# A nanobody against a Bacillota hydrolase

The binder covers a mostly helical surface of a Bacillota hydrolase, formed by segments near the two ends of the chain, where charged side chains surround a few hydrophobic ones. Every structure and outcome here is computed, and none reflects a measured affinity.

Target sequence: MYSDYYLSDEHAVLRLAKEWREHKKIIIALDFDNTVYDFHHEGHTYADIFELLRACKEYGCYIVLFAARGDNENEFMTNYLKEHGIEIDGINENLPVVPFQTRKIYYNILLDDRAGLLSAYCTLKEALRIVSKDS

Starting nanobody, numbered sequentially along the chain: QVQLVESGGGLVQAGGSLRLSCTASGYGFRRMIMAWYRQAPGKERELVAAIANDGLTDYADSVKGRFTISRDNTKNTVSLQMDSLKPEDTAVYYCNALYLRPSLGISKEFWGQGTQVTVSS

Modelled complex:
């Protein structure tokens, strides 16, 4: 157990659930390559991430794609995600519901293979369980 | 294995108070989000209050200002102080624990058997 206040899984889950209940929706920042897309064509699956994202959308969330790809690939990424049942609300920018402008995009949680994806996946899944009446 | 044992339910007149208690046995209390849920007849189970190991709380809008959740990590207990009770608070109240080790892919949920709270007008 760590002493630093924010190094707590329990805090992260409950804070996310509280924000979700209070605002009805949360903003999920979603990386593309190796988080939901098999960038190296190695045959990896992303079904668990897709299932969670679809459940979050059904309950109520915004998804902002946060990817290191050029704008000329935005249509490809959008169509790919749509084929997996994921409609995104923006790409690489603050969503209109965010009342300020910053270079860093605002989000409640980040799903990214370089940002502790298992921990973030579990945090989002458990927050959804808390806020949904189906769990 | 974790077991949750509730106590403190009962019958009370509107405007009265009750204090629910839940004791967790077994492992990992400090890695649990503790919560109280309630279910009235013919209604879905709903969150009443939750508390993280560091004291962060979350309350349903219907109970804010009237109910207070607290935990004692040395006694492995969570309590719900319910003041200014209304007939609408009548329900079975369930203690809930969510044990989390996300870096290990572990998430386990435990429920108490429930305790009846009845608020008469």
């Amino acid at each position: 157990m760590y002493s630093d206040y924010y190094l707590s899984d329990e805090h992260a889950v409950l804070r996310l659930a509280k924000e979700w209940r209070e605002h009805k929706k949360i903003i999920i920042a979603l990386d593309f390559d190796n988080t939901v897309y098999d960038f190296h064509h190695e045959g990896h699956t992303y079904a668990d991430i897709f299932e969670l994202l679809r459940a979050c959308k059904e309950y109520g969330c915004y998804i902002v794609l946060f990817a290191a790809r050029g704008d000329n690939e935005n249509e490809f990424m959008t169509n790919y995600l749509k084929e997996h049942g994921i409609e995104i609300d923006g790409i690489n920018e603050n969503l209109p519901v965010v009342p300020f402008q910053t270079r860093k995009i605002y989000y409640n949680i980040l799903l990214d293979d370089r940002a502790g994806l298992l921990s973030a996946y579990c945090t989002l899944k458990e927050a959804l369980r808390i806020v949904s009446k189906d769990s | 294995q974790v077991q949750l044992v509730e106590s403190g339910g009962g019958l009370v007149q509107a405007g009265g108070s009750l204090r629910l208690s839940c004791t967790a046995s077994g492992y990992g209390f400090r890695r649990m989000i503790m919560a109280w849920y309630r279910q009235a007849p013919g209604k879905e189970r709903e969150l009443v209050a939750a508390i993280a190991n560091d004291g962060l709380t979350d309350y349903a809008d219907s109970v804010k200002g009237r109910f207070t959740i607290s935990r004692d990590n040395t006694k492995n207990t969570v309590s719900l102080q319910m003041d200014s009770l209304k007939p609408e608070d009548t329900a079975v109240y369930y203690c809930n624990a969510l044990y989390l080790r996300p870096s290990l892919g572990i998430s386990k949920e435990f429920w108490g058997q429930g305790t009846q709270v009845t608020v008469s007008s």

Initially, the binder's CDR1 and CDR2 lie against the target's first helix, around E10 to R21, while CDR3 reaches across to target E126 and R129. Each candidate is built from the running best and compared with it.

## 1. Positions 56 and 103

Substituting L to W at position 56 and S to W at position 103 is predicted to be strongly deleterious. Binder L56 in CDR2 lies against target H11, L14 and R15, while S103 in CDR3 only grazes target L118. The candidate cannot be placed reliably, perhaps because one or both indole rings need too much room.

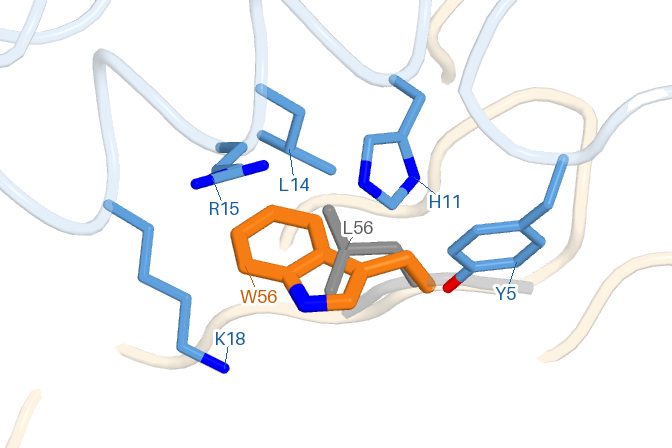
L to W at position 56, overlaid on the earlier pose near target H11, L14 and R15, with the old side chain gray, the new one orange and target residues blue. Here and below, any dashes link polar atoms that lie close in one sampled model; the text counts only contacts that most of the models share.

## 2. Position 107

With S to K at position 107, the candidate ranks worse. The CDR3 serine hydrogen-bonds to target E126. Lysine could in principle pair with that acid, but the binding mode becomes uncertain; its length or the nearby positive charge of target R129 may interfere.

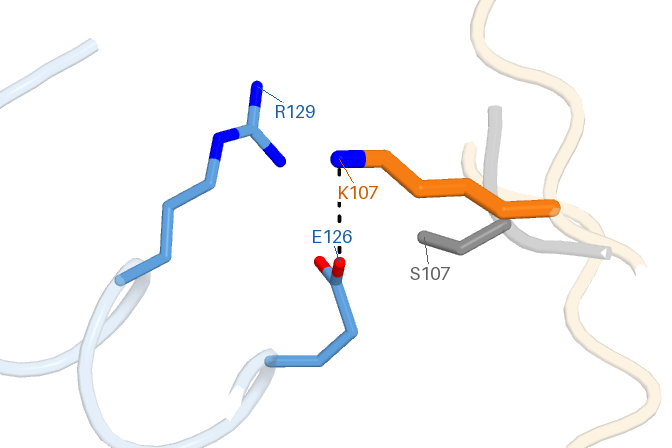
S to K at position 107, with target E126 and R129.

## 3. Positions 31, 33 and 53

Combining R to W at position 31, I to H at position 33 and N to I at position 53 ranks far worse. Binder R31 is peripheral, but I33 covers target E10, V13 and L14, and N53 hydrogen-bonds to target S8. No dependable pose emerges, and lost hydrophobic cover or lost hydrogen bonding could each contribute.

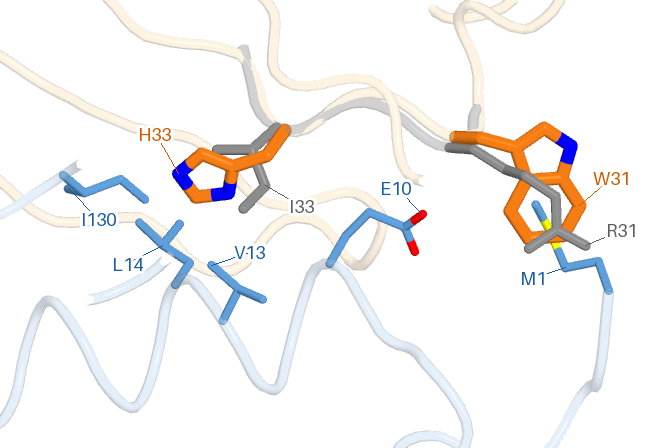
R to W at position 31 and I to H at position 33, overlaid on the earlier pose near target M1, E10, V13 and L14.

## 4. Positions 52, 54 and 102

Together, A to D at position 52, D to L at position 54 and P to L at position 102 are predicted to be beneficial. In CDR2, the hydrogen bond to target H11 passes from position 54 to the new D52, while L54 keeps contact with target Y5 and H11.

In CDR3, L102 extends beyond target D9 to C122 and T123. It also forms a backbone hydrogen bond to D9, plausibly using the amide hydrogen that proline lacks. The gain cannot be assigned to one substitution, and all three enter the running best.

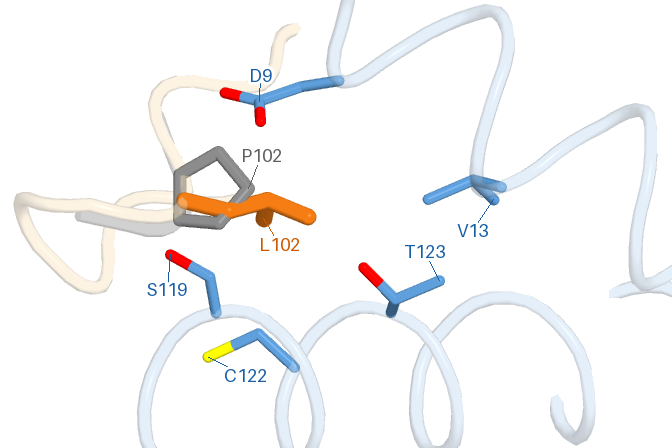
P to L at position 102, with target D9, S119, C122 and T123.

## 5. Positions 53 and 107

The candidate with N to F at position 53 and S to A at position 107 is predicted to bind much worse. Neither new side chain can make the old hydrogen bonds, from binder N53 to target S8 and from binder S107 to target E126. With the pose unresolved, the responsible change is unclear.

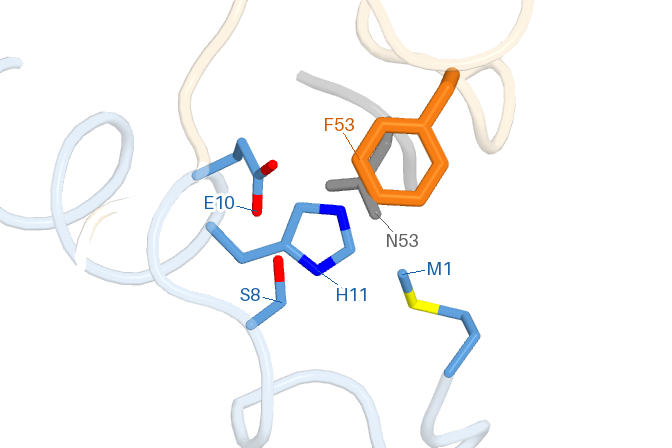
N to F at position 53, with target S8, E10 and H11.

## 6. Positions 58 and 103

Changing D to P at position 58 and S to D at position 103 ranks far worse. Binder D58 forms a salt bridge with target R21, and S103 sits loosely beside target D9. The model finds no convincing placement. Proline may distort the CDR2 strand, or the new aspartate may repel D9.

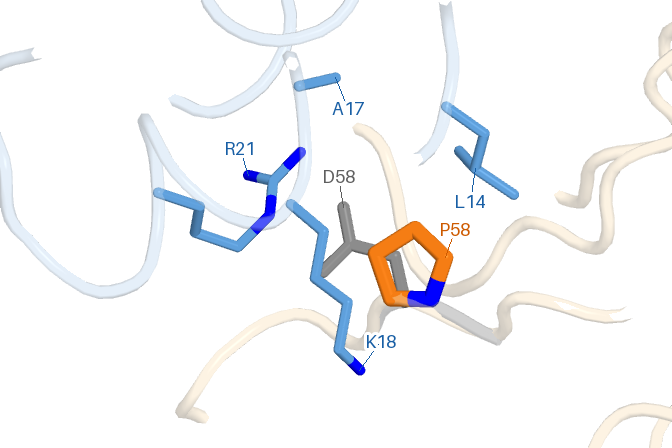
D to P at position 58, overlaid on the earlier pose near target L14, K18 and R21.

## 7. Position 33

On its own, I to K at position 33 is predicted to be strongly deleterious. This CDR1 isoleucine rests on target E10, V13 and L14, and lysine leaves no trustworthy pose. Burying a charge against V13 and L14 probably costs more than pairing with E10 could repay.

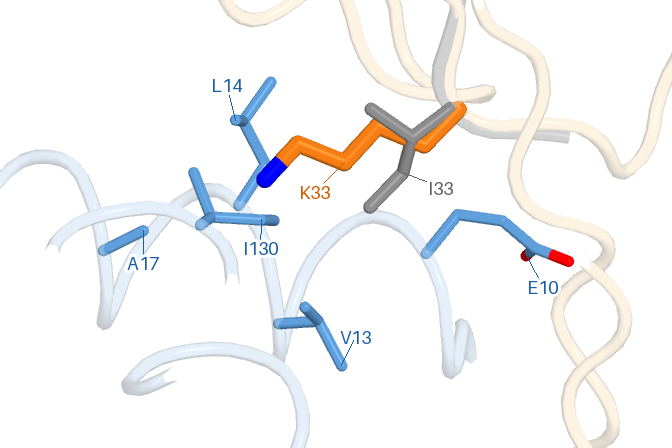
I to K at position 33, overlaid on the earlier pose near target E10, V13 and L14.

## 8. Position 103

The substitution S to R at position 103 ranks worse. Serine makes only glancing contact with target D9, L118 and S119, whereas arginine reaches out to hydrogen-bond with target Y2. The contacts do not explain the decline.

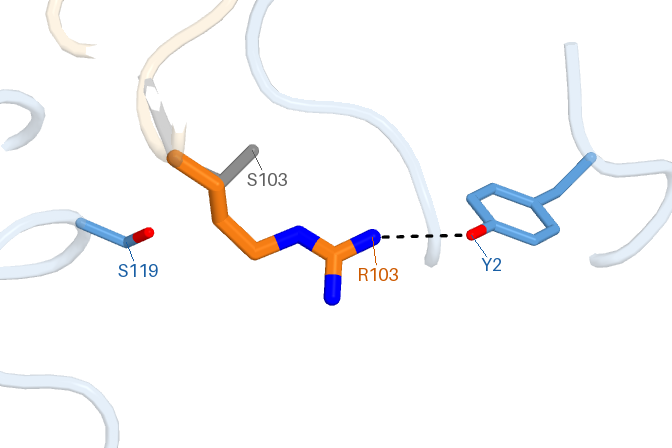
S to R at position 103, with target Y2 and S119.

## 9. Positions 52 and 100

Pairing D to N at position 52 with L to I at position 100 gives much worse predicted binding. Binder D52 hydrogen-bonds to target H11, and L100 fits against target D9, E10 and V13. Both substitutions look conservative, yet the pose becomes unreliable, suggesting that the charge at 52, the shape at 100, or both matter.

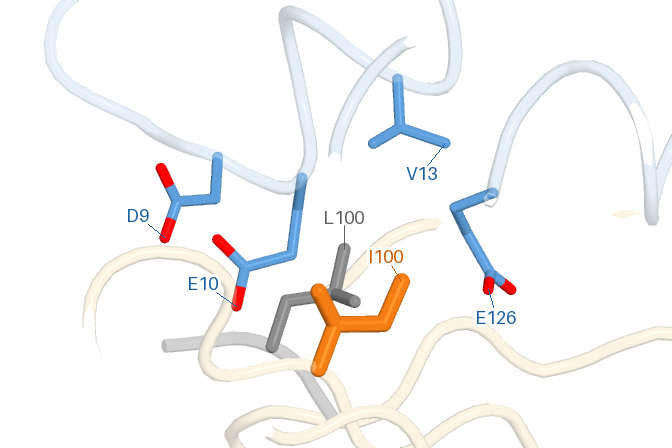
L to I at position 100, with target D9, E10 and V13.

## 10. Position 58

With D to I at position 58, the candidate is predicted to bind better. The salt bridge to target R21 disappears, and isoleucine settles against target L14 and K18, while binder A50 loses contact with L14. Covering a leucine and the aliphatic part of a lysine seems worth more than the ion pair. I58 joins the running best.

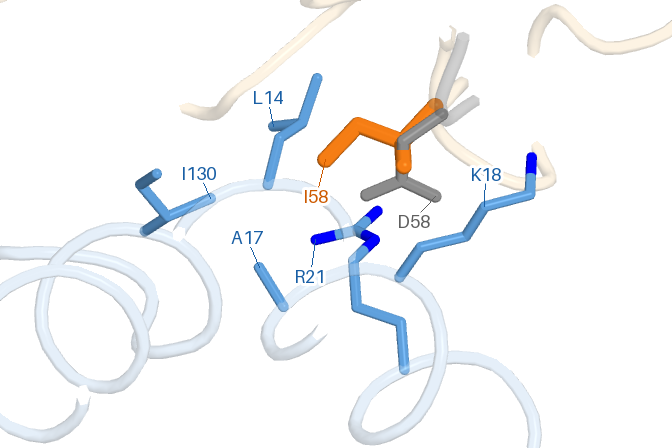
D to I at position 58, with target L14, K18 and R21.

## 11. Positions 52, 58 and 100

A candidate carrying D to S at position 52, I to L at position 58 and L to V at position 100 ranks far worse. Binder L58 adds contact with target A17 and R21, but S52 loses the hydrogen bond to target H11 and V100 no longer reaches target V13. The shorter side chains are the likelier cause, though neither is tested alone.

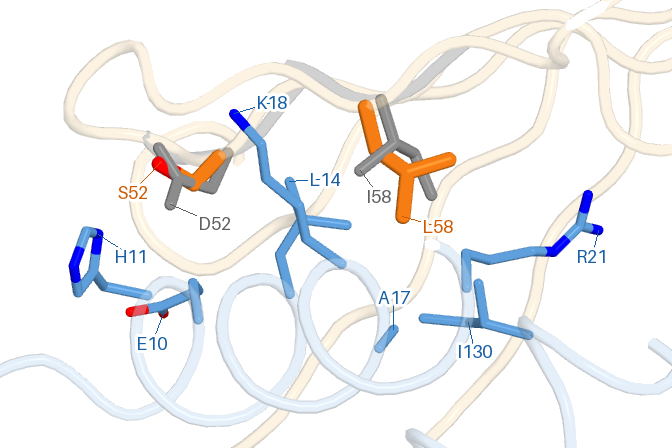
I to L at position 58 and D to S at position 52, with target H11, L14, A17, K18 and R21.

## 12. Positions 100 and 107

Introducing L to Y at position 100 and S to R at position 107 is predicted to be strongly deleterious. Binder Y100 hydrogen-bonds to target E126, and R107 forms a salt bridge with it. However, R107 also approaches the like-charged target R129, and binder D52 and N53 lose their packing against target E10. The larger side chains may shift the rest of the interface.

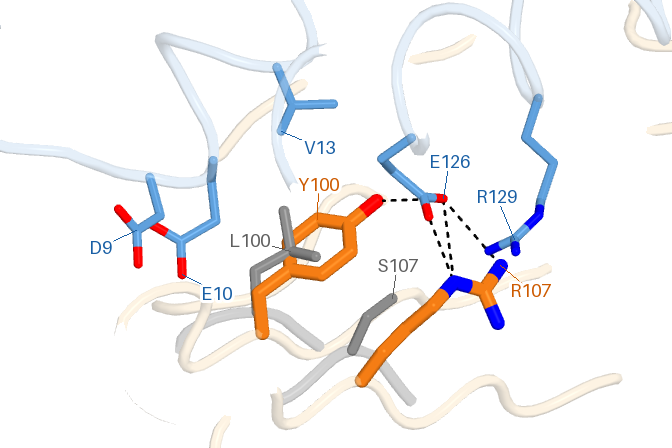
L to Y at position 100 and S to R at position 107, with target E10, V13, E126 and R129.

## 13. Position 105

Substituting G to Y at position 105 ranks worse. Glycine only skims target L118 and C122, while tyrosine rests against L118. Elsewhere, binder N53 loses its hydrogen bond to target S8, and L98 and L102 lose contact with target E126 and S119, respectively. The ring may gain its foothold by displacing CDR3.

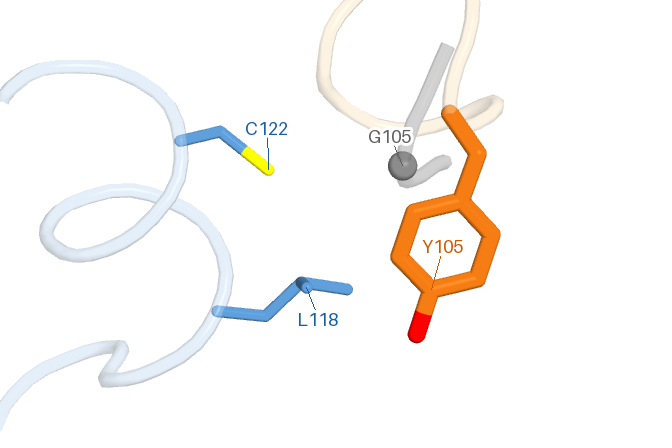
G to Y at position 105, with target L118 and C122.

## 14. Positions 31, 54 and 98

The combination of R to N at position 31, L to R at position 54 and L to D at position 98 is predicted to bind far worse. Binder R31 contributes little contact, but L54 covers target Y5 and H11, and L98 lies against target E126. No reliable complex results. Charge may suit neither leucine site, particularly an acid beside E126.

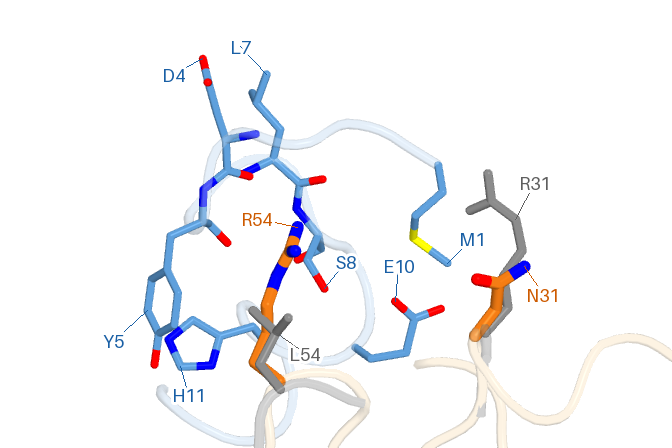
L to R at position 54 and R to N at position 31, overlaid on the earlier pose near target M1, Y5 and H11.

## 15. Positions 54 and 107

Making L to V at position 54 and S to G at position 107 is predicted to be beneficial. Valine keeps the contacts with target Y5 and H11, while glycine gives up the hydrogen bond to target E126. Binder N53 gains a hydrogen bond to target E10, L100 reaches E126, and R31 meets target M1. Smaller side chains may let the loops seat more closely, although their separate effects are unknown. Both are kept.

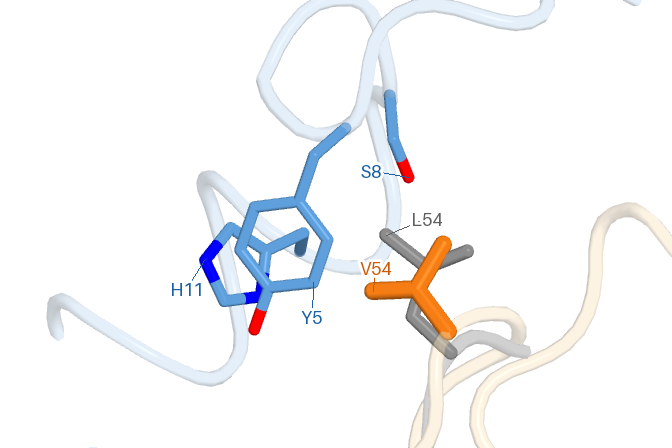
L to V at position 54, with target Y5, S8 and H11.

## The resulting design

Candidate 15 is the overall best. It carries D52, V54, I58, L102 and G107, ranks far better than the start, and has a confidently predicted interface.

Final sequence: QVQLVESGGGLVQAGGSLRLSCTASGYGFRRMIMAWYRQAPGKERELVAAIDNVGLTIYADSVKGRFTISRDNTKNTVSLQMDSLKPEDTAVYYCNALYLRLSLGIGKEFWGQGTQVTVSS

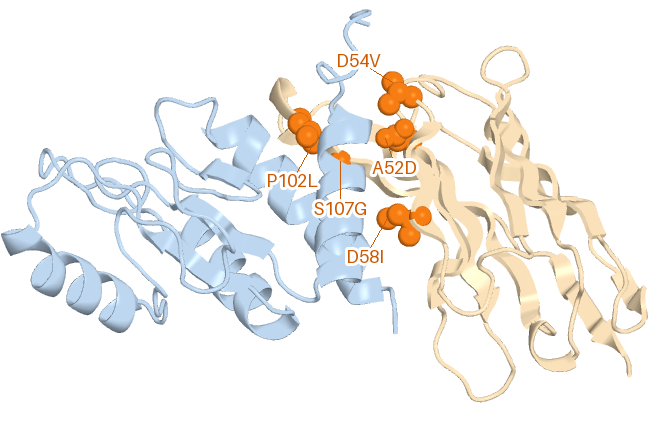
The final complex, with the target pale blue, the binder pale orange and side chains that differ from the start as orange spheres.

## What this target wants

The predictions favor aliphatic cover along the target's first helix: binder I33 over V13 and L14, with L56 and I58 around L14 and K18. They also favor a compact hydrophobic residue at binder position 54 against target Y5 and H11, supported by hydrogen bonds from binder D52 to target H11 and from N53 to target S8 and E10.

In CDR3, the favored designs keep leucines at 98, 100 and 102, spanning target D9, V13, C122, T123 and E126, while binder E109 pairs with target R129 and K133. Positions 103, 105 and 107 fare best when small.

The predictions argue against a charge at binder position 33, bulk at those small CDR3 positions, and adding polar contacts at the expense of existing packing. The preferences at 33, 58, 103, 105 and 107 have support from single substitutions; the others rest on combined changes or modelled contacts and are less certain.